# Side chains at the interface of a minibinder and a DUF3467 protein

The starting design is a 93-residue minibinder set against a DUF3467 domain-containing protein from Chloroflexota.

Target sequence: MPQANPQPTTQINIELPADLEAIYTNFAIITHSASEILIDCARMLPGAPKAKVQTRLVMTPLNAKLLLRALEDNLAKYEARFGEVRVPAETGFEAQDRTIGFKH

Starting design: SLILKIVMMALKKITKQLVKYAAEKDATVFFNPTPWIKEYENSGEDVNQEELMQALRDLVEETKEYAKEEYGADVTVEIIKSGGEYNFIVSKN

Predicted starting complex, target first:
Amino acid sequence: MPQANPQPTTQINIELPADLEAIYTNFAIITHSASEILIDCARMLPGAPKAKVQTRLVMTPLNAKLLLRALEDNLAKYEARFGEVRVPAETGFEAQDRTIGFKH
Amino acid sequence: SLILKIVMMALKKITKQLVKYAAEKDATVFFNPTPWIKEYENSGEDVNQEELMQALRDLVEETKEYAKEEYGADVTVEIIKSGGEYNFIVSKN
């Protein structure tokens, strides 16, 4: 079969290094400059004296919008297999957090 | 409960950092405090969910007051409890 690469002159190779370190993220800061979106990720644990940002992702605003779309698409696939990830609708925490307000 | 007080003291320190980022950098910040709250819920004490929820509501109000006093900022503070997880989201208005 001839090379049916969608890009006319360039192949894209993505390598997963054996030593790639996963960063569990339970704390994130999303901000921007005029030209870039920044996502700072950290893991915070009980007993740790300070939260330390472990990685910073920097991308163009267009790339950030496409990442948002890609994440939404993949979460939809996740939910189709494993069930809905519910996010209750609350503005601030002044209403009681009880299931009564979310039942039908 | 002494354990609940210890947990809430730790969460108060953390929310001050969330406010700092929200106010100074106009950032949107999320934080999952579930491991801290589970220290109380799994403590072997008689767990009072109403007391926990009230402590979290008090923390929201204290966080808003701190943001106003320290940074002159009005912040939105959301606490989401779903699926056995808690999450805080803080942003400047």

All structures and binding outcomes here are computational estimates, and none has been measured.

The binder's first strand pairs with a target strand, making backbone hydrogen bonds to the target's Asn26, Ala28 and Ile30. Its first helix lies over target Phe27, Ile29 and Met44, while its second meets the target loop from Met44 to Pro46. The third helix and second strand engage another target loop, which carries Arg86, Pro88 and Phe93.

Every mutation is in the binder. Each variant is built on the running best, initially the starting design, and compared with it. Mutations carry forward only where stated.

## p.Phe30Trp

Phe30, in the binder's first strand, touches target Ala28 and pairs with its backbone. Following p.Phe30Trp, the binder is predicted to bind the target far more tightly, and this variant becomes the running best.

Trp30 keeps the backbone bond and spreads across target Thr25, Asn26, Phe27 and Ala28. The larger ring probably buries more of this surface. The pose shifts, and binder Lys25 loses its hydrogen bond to target Thr31, apparently a tolerable cost.

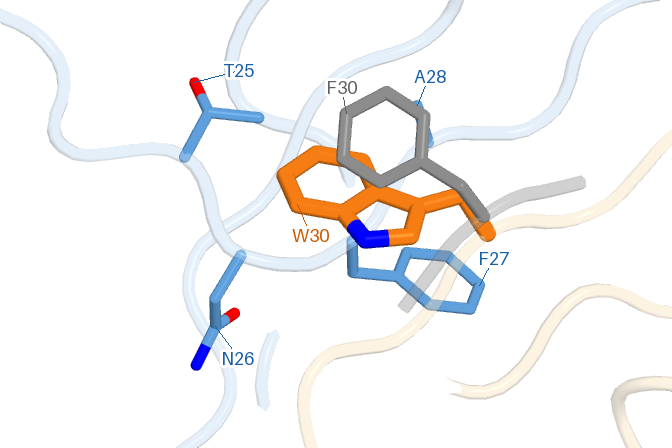
The p.Phe30Trp site, with the old side chain in gray, the new one in orange, and target Thr25, Asn26, Phe27 and Ala28 in blue. In every panel, a dashed line is a polar contact in that particular model; a bond that most other predictions lack is treated as absent in the text.

## p.Phe31Leu and p.Trp36Phe

First-strand Phe31 contacts target Phe27 and Met44, while second-helix Trp36 rests against target Met44, Leu45 and Pro46. This variant's predicted affinity increases, and both mutations carry forward.

Both new residues keep those partners, and Leu31 adds target Asn26. In the shifted pose, binder Asn32 gains a hydrogen bond to that same asparagine. Smaller side chains may let the strands settle together, though neither mutation can be credited alone.

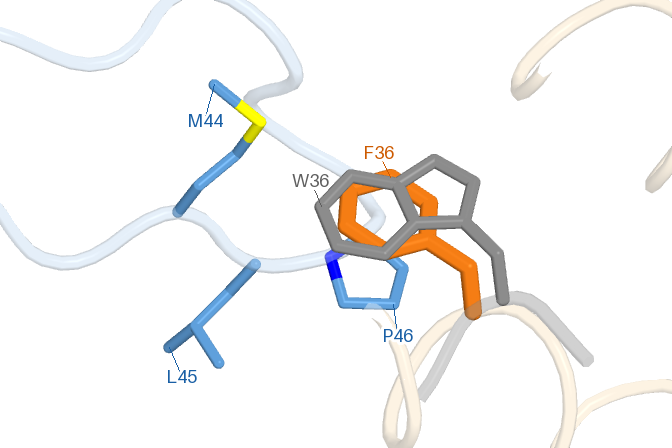
The p.Trp36Phe site with target Met44, Leu45 and Pro46.

## p.Leu56Val and p.Ile79Thr

In the running best, third-helix Leu56 and second-strand Ile79 both touch target Phe93, and Ile79 pairs with the backbone of target Gly92. In this variant, the binder's modelled hold on the target is weaker.

Val56 and Thr79 keep the same partners, although the pose moves, so the contacts do not explain the decline. A looser fit around the target's aromatic ring is one possibility.

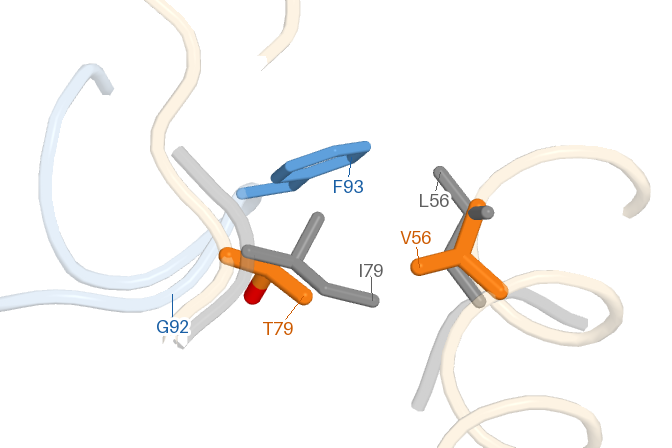
The p.Ile79Thr and p.Leu56Val sites with target Gly92 and Phe93.

## p.Lys25Tyr and p.Pro35Asn

Lys25 in the first helix only grazes target Thr31, and Pro35 in the second sits against target Leu45 and Pro46. I'd call this pair a heavy loser for predicted binding.

The pose shifts, and Tyr25 gains a backbone hydrogen bond to target Thr31, while Asn35 retains only target Pro46. Replacing a rigid, nonpolar proline with a polar amide may suit that hydrophobic loop poorly, but the tyrosine could also contribute.

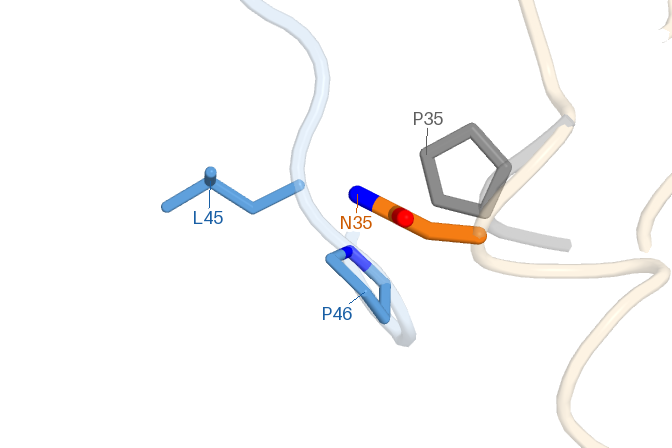
The p.Pro35Asn site with target Leu45 and Pro46.

## p.Phe36Trp and p.Ile79Gly

Binder Phe36 covers target Met44, Leu45 and Pro46, while binder Ile79 bonds to target Gly92 and touches Phe93. The bottom line on this pair is improved predicted binding, making it the running best.

The restored Trp36 meets the same loop. Gly79 now forms backbone hydrogen bonds with target Thr91, Gly92 and Phe93. From the binder's third helix, Arg57 bonds to the backbone of target Phe93, and Val60 also reaches that residue. Having no side chain, glycine plausibly lets the target loop draw close, although this variant cannot separate its effect from the tryptophan's.

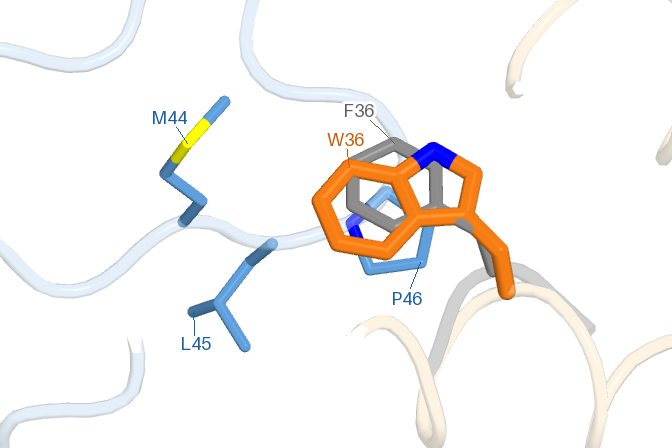
The p.Phe36Trp site with target Met44, Leu45 and Pro46.

## p.Trp36Leu and p.Glu78Lys

Binder Trp36 spans target Met44 to Pro46, and second-strand Glu78 leans on target Thr91. If these mutations are applied, binding is expected to go down.

Lys78 still contacts target Thr91, but Leu36 merely brushes target Met44. Losing the broad aromatic face is a likely cause, though the charge reversal at position 78 may matter too.

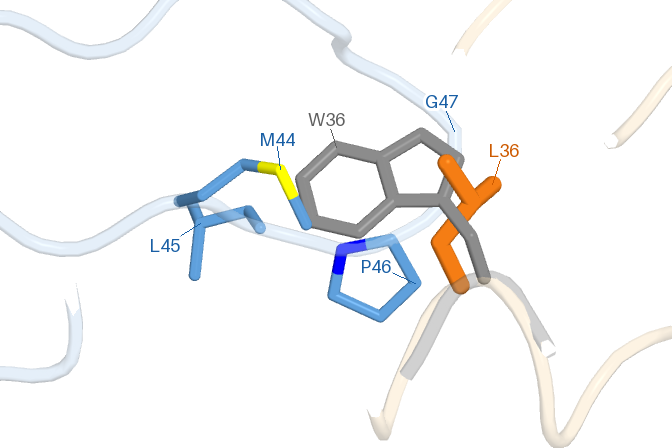
The p.Trp36Leu site with target Met44, Leu45, Pro46 and Gly47.

## p.Glu39Ile

Glu39, in the binder's second helix, lies against target Pro46. The p.Glu39Ile variant's computed affinity is roughly maintained, and the running best stays as it is.

Ile39 touches the same proline, suggesting that this contact does not need a charge. Elsewhere, binder Pro35 gains target Leu45 while binder Ile14 loses target Met44, changes that may offset each other.

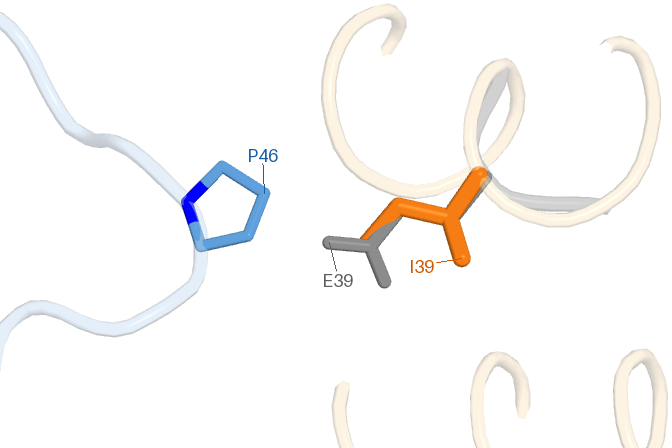
The p.Glu39Ile site with target Pro46.

## p.Glu78Pro

Binder Glu78 contacts target Thr91 and directly precedes Gly79 in the second strand. In the p.Glu78Pro variant, the binder's predicted hold is far weaker.

Pro78 makes only glancing contact with target Glu90. The pose changes, and target Phe93 loses both its hydrogen bond from binder Arg57 and its contact with binder Val60. Proline restricts backbone angles and lacks an amide hydrogen, so it probably distorts the strand that receives this loop.

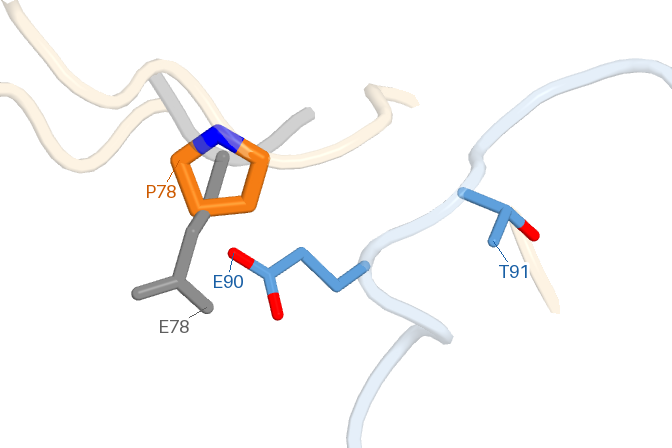
The p.Glu78Pro site with target Glu90 and Thr91.

## p.Ala27Glu

Ala27, in the loop before the binder's first strand, lightly touches target Ile29, Ile30 and Thr31. I'd call p.Ala27Glu a loser for modelled binding.

Glu27 makes fuller contact with target Ile29 and Thr31, while binder Ile14 comes away from target Met44. The longer side chain may crowd this junction and disturb the neighboring helix.

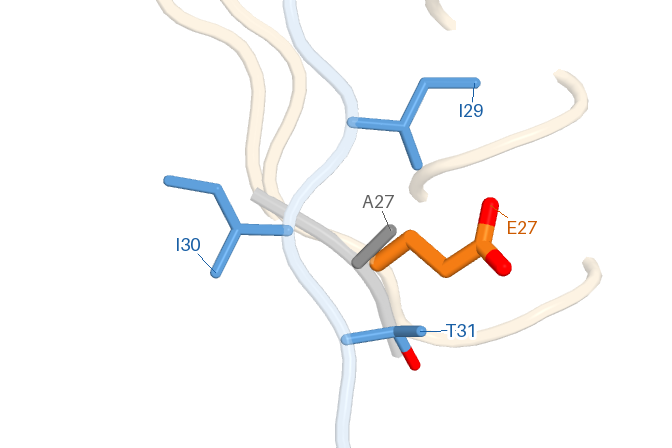
The p.Ala27Glu site with target Ile29, Ile30 and Thr31.

## p.Asn32Asp and p.Glu39Leu

First-strand Asn32 nestles against target Asn26, with backbone pairing and a further hydrogen bond, and binder Glu39 touches target Pro46. The bottom line here is much poorer predicted binding.

Leu39 keeps its proline contact. Asp32 keeps the pairing but loses the further bond, and binder Arg57 and Gly79 lose their bonds to target Phe93. Aspartate lacks asparagine's side-chain hydrogen bond donor, and position 39 tolerates isoleucine, so position 32 is the likelier cause, though it is not tested alone.

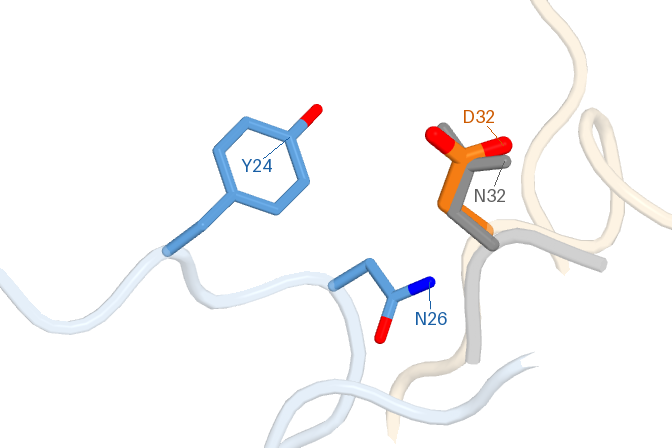
The p.Asn32Asp site with target Tyr24 and Asn26.

## p.Gly79Tyr

Binder Gly79 pairs with the backbone of target Thr91, Gly92 and Phe93. If p.Gly79Tyr is applied, binding is predicted to go down.

Tyr79 presses against target Gly92 and Phe93 but keeps backbone bonding only to Gly92. Binder Lys81 and Phe88 also lose touch with target Phe93. The added ring seems to occupy space the target loop needs.

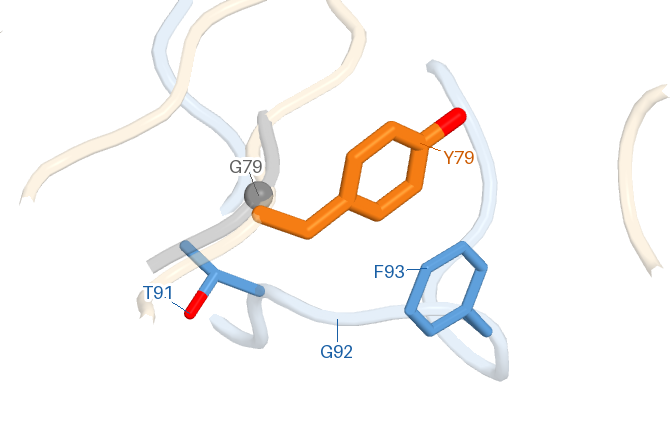
The p.Gly79Tyr site with target Thr91, Gly92 and Phe93.

## p.Gly79Arg

The same glycine, bonded to the target backbone from Thr91 to Phe93, now becomes arginine. This variant's predicted affinity decreases sharply.

Arg79 loses that pairing and scarcely reaches target Phe93. As the pose shifts, that phenylalanine also loses its packing with binder Met53 and Leu56 and its bond to binder Arg57. Bulk again looks unwelcome, and a charge beside this hydrophobic cluster may add to the penalty.

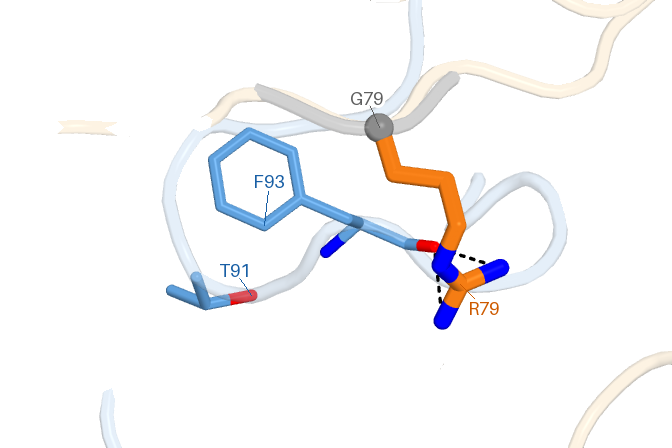
The p.Gly79Arg site with target Thr91 and Phe93.

## p.Ala27Trp and p.Pro35Ile

Binder Ala27 skims target Ile29 to Thr31, and binder Pro35 rests on target Pro46. In this variant, the binder's computed hold is much weaker.

Trp27 contacts target Ile29 and hydrogen bonds to target Thr31, and Ile35 keeps the proline contact. However, binder Tyr21 loses target Ile29. The tryptophan may displace existing packing, although removing the binder's proline could also be costly.

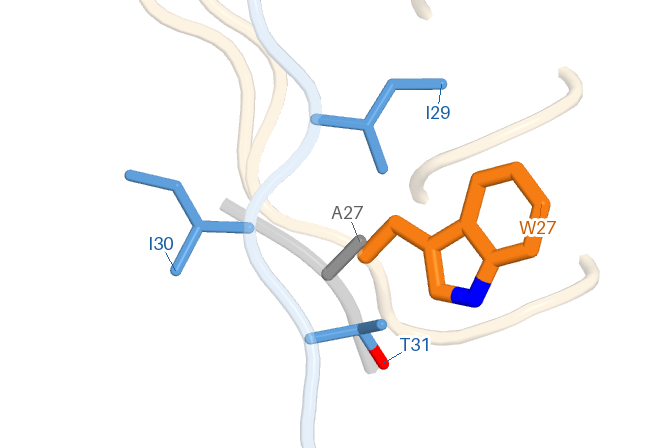
The p.Ala27Trp site with target Ile29, Ile30 and Thr31.

## p.Ala27Gln

Here binder Ala27, with its faint contacts to target Ile29, Ile30 and Thr31, is the only residue changed. I'd call p.Ala27Gln a loser for predicted binding.

Gln27 lies against target Ile29 and Thr31, and binder Tyr21 gains target Phe27, so the contacts offer no clear explanation. Since neutral glutamine and charged glutamate both fall short of alanine, size is a likelier problem than charge.

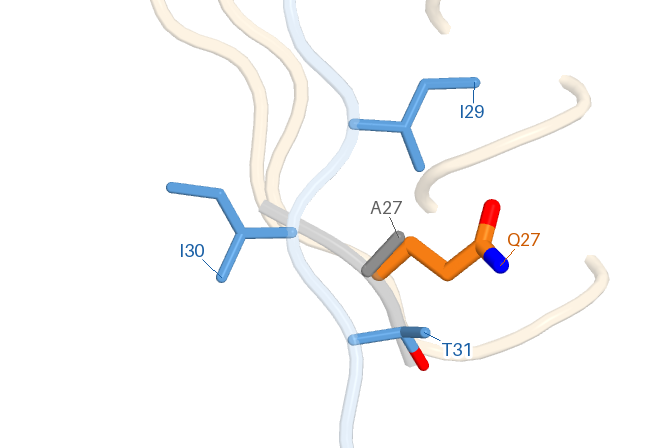
The p.Ala27Gln site with target Ile29, Ile30 and Thr31.

## p.Leu31Phe and p.Lys81Val

First-strand Leu31 touches target Phe27 and Met44, and second-strand Lys81 lies against target Phe93. The bottom line on this pair is far poorer computed binding.

Phe31 keeps the same partners, but Val81 leaves target Phe93 and only grazes target Pro88. Binder Ile80 also loses target Val87 and Pro88. Lysine's long hydrocarbon stem may provide reach that valine lacks, though the bulkier residue at position 31 could share the blame.

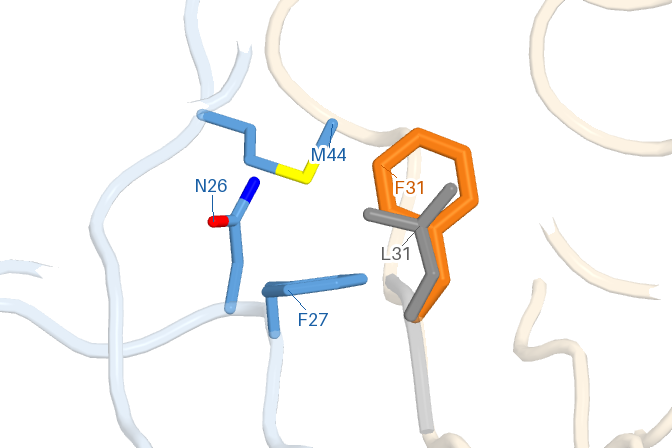
The p.Leu31Phe site with target Asn26, Phe27 and Met44.

## p.Trp36Val and p.Phe88Ser

Binder Trp36 covers target Met44 to Pro46, while Phe88, in the binder's third strand, meets target Phe93. If both mutations are applied, binding is expected to fall steeply.

Val36 reaches only target Met44, and Ser88 has no consistent contact with the target. The pose moves, and binder Gly79 loses its bonds to target Gly92 and Phe93. Removing an aromatic ring from each site probably loosens both target loops.

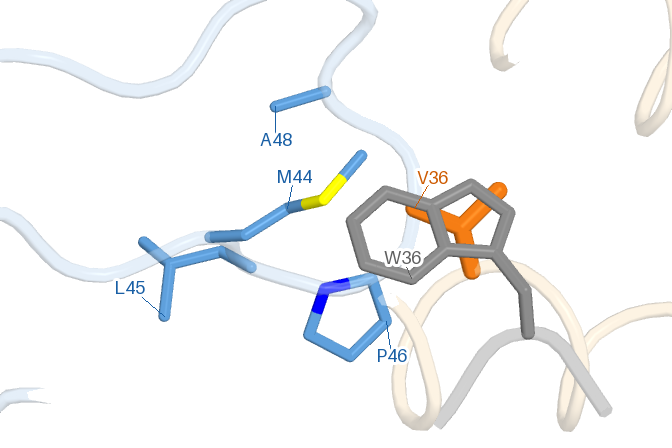
The p.Trp36Val site with target Met44, Leu45, Pro46 and Ala48.

## p.Asp26Ser and p.Lys81Asn

Asp26, in a binder loop, just brushes target His32, and binder Lys81 flanks target Phe93. Following these mutations, the binder is predicted to bind far less tightly.

Ser26 and Asn81 make only marginal contact with target Thr31 and Pro88, respectively. In the altered pose, binder Ile14, Leu18 and Met53 lose hydrophobic contacts. Both variants that replace Lys81 fare badly, which suggests that it matters, but each includes another mutation.

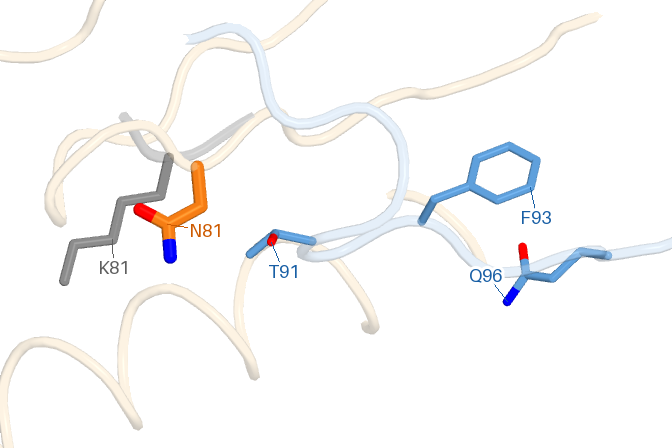
The p.Lys81Asn site with target Thr91, Phe93 and Gln96.

## What this target wants from a binder

The best design overall comes from the p.Phe36Trp and p.Ile79Gly variant. It differs from the start by p.Phe30Trp, p.Phe31Leu and p.Ile79Gly, has a confidently modelled interface, and ranks far above the start in predicted binding.

Final design: SLILKIVMMALKKITKQLVKYAAEKDATVWLNPTPWIKEYENSGEDVNQEELMQALRDLVEETKEYAKEEYGADVTVEGIKSGGEYNFIVSKN

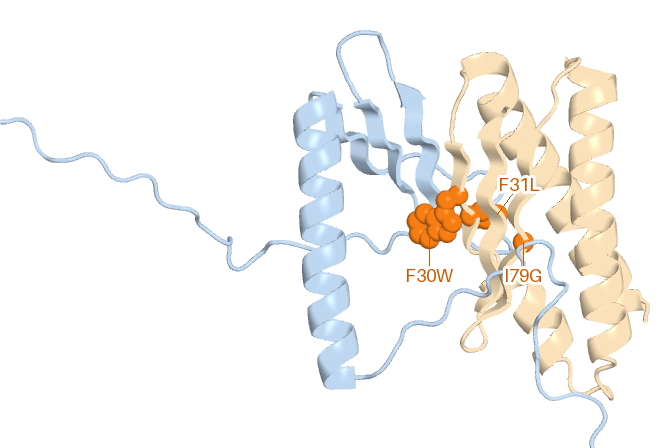
The final complex, with the target in pale blue, the binder in pale orange, and side chains that differ from the start as orange spheres.

The predictions favor a binder strand paired with target Asn26 to Ile30, carrying a broad tryptophan at position 30. Leucine at 31 and asparagine at 32 also appear suitable, as do proline at 35 and an aromatic ring at 36 against the target's Met44 to Pro46 loop, though that evidence comes from paired mutations. Binder position 39 accepts either glutamate or isoleucine.

Around target Phe93, the predictions favor glycine at binder position 79, which appears to leave room for backbone pairing. The binder's Met53, Leu56, Val60 and Phe88 supply a hydrophobic surround, joined by the long side chains of Arg57 and Lys81.

The predictions disfavor bulk at binder position 79, proline at 78, and long side chains in place of alanine at 27. Less directly, they warn against losing the rings at 36 and 88 or shortening Lys81. Extra bulk seems to help where it lies along the target's surface and to hurt where the two backbones need to come close.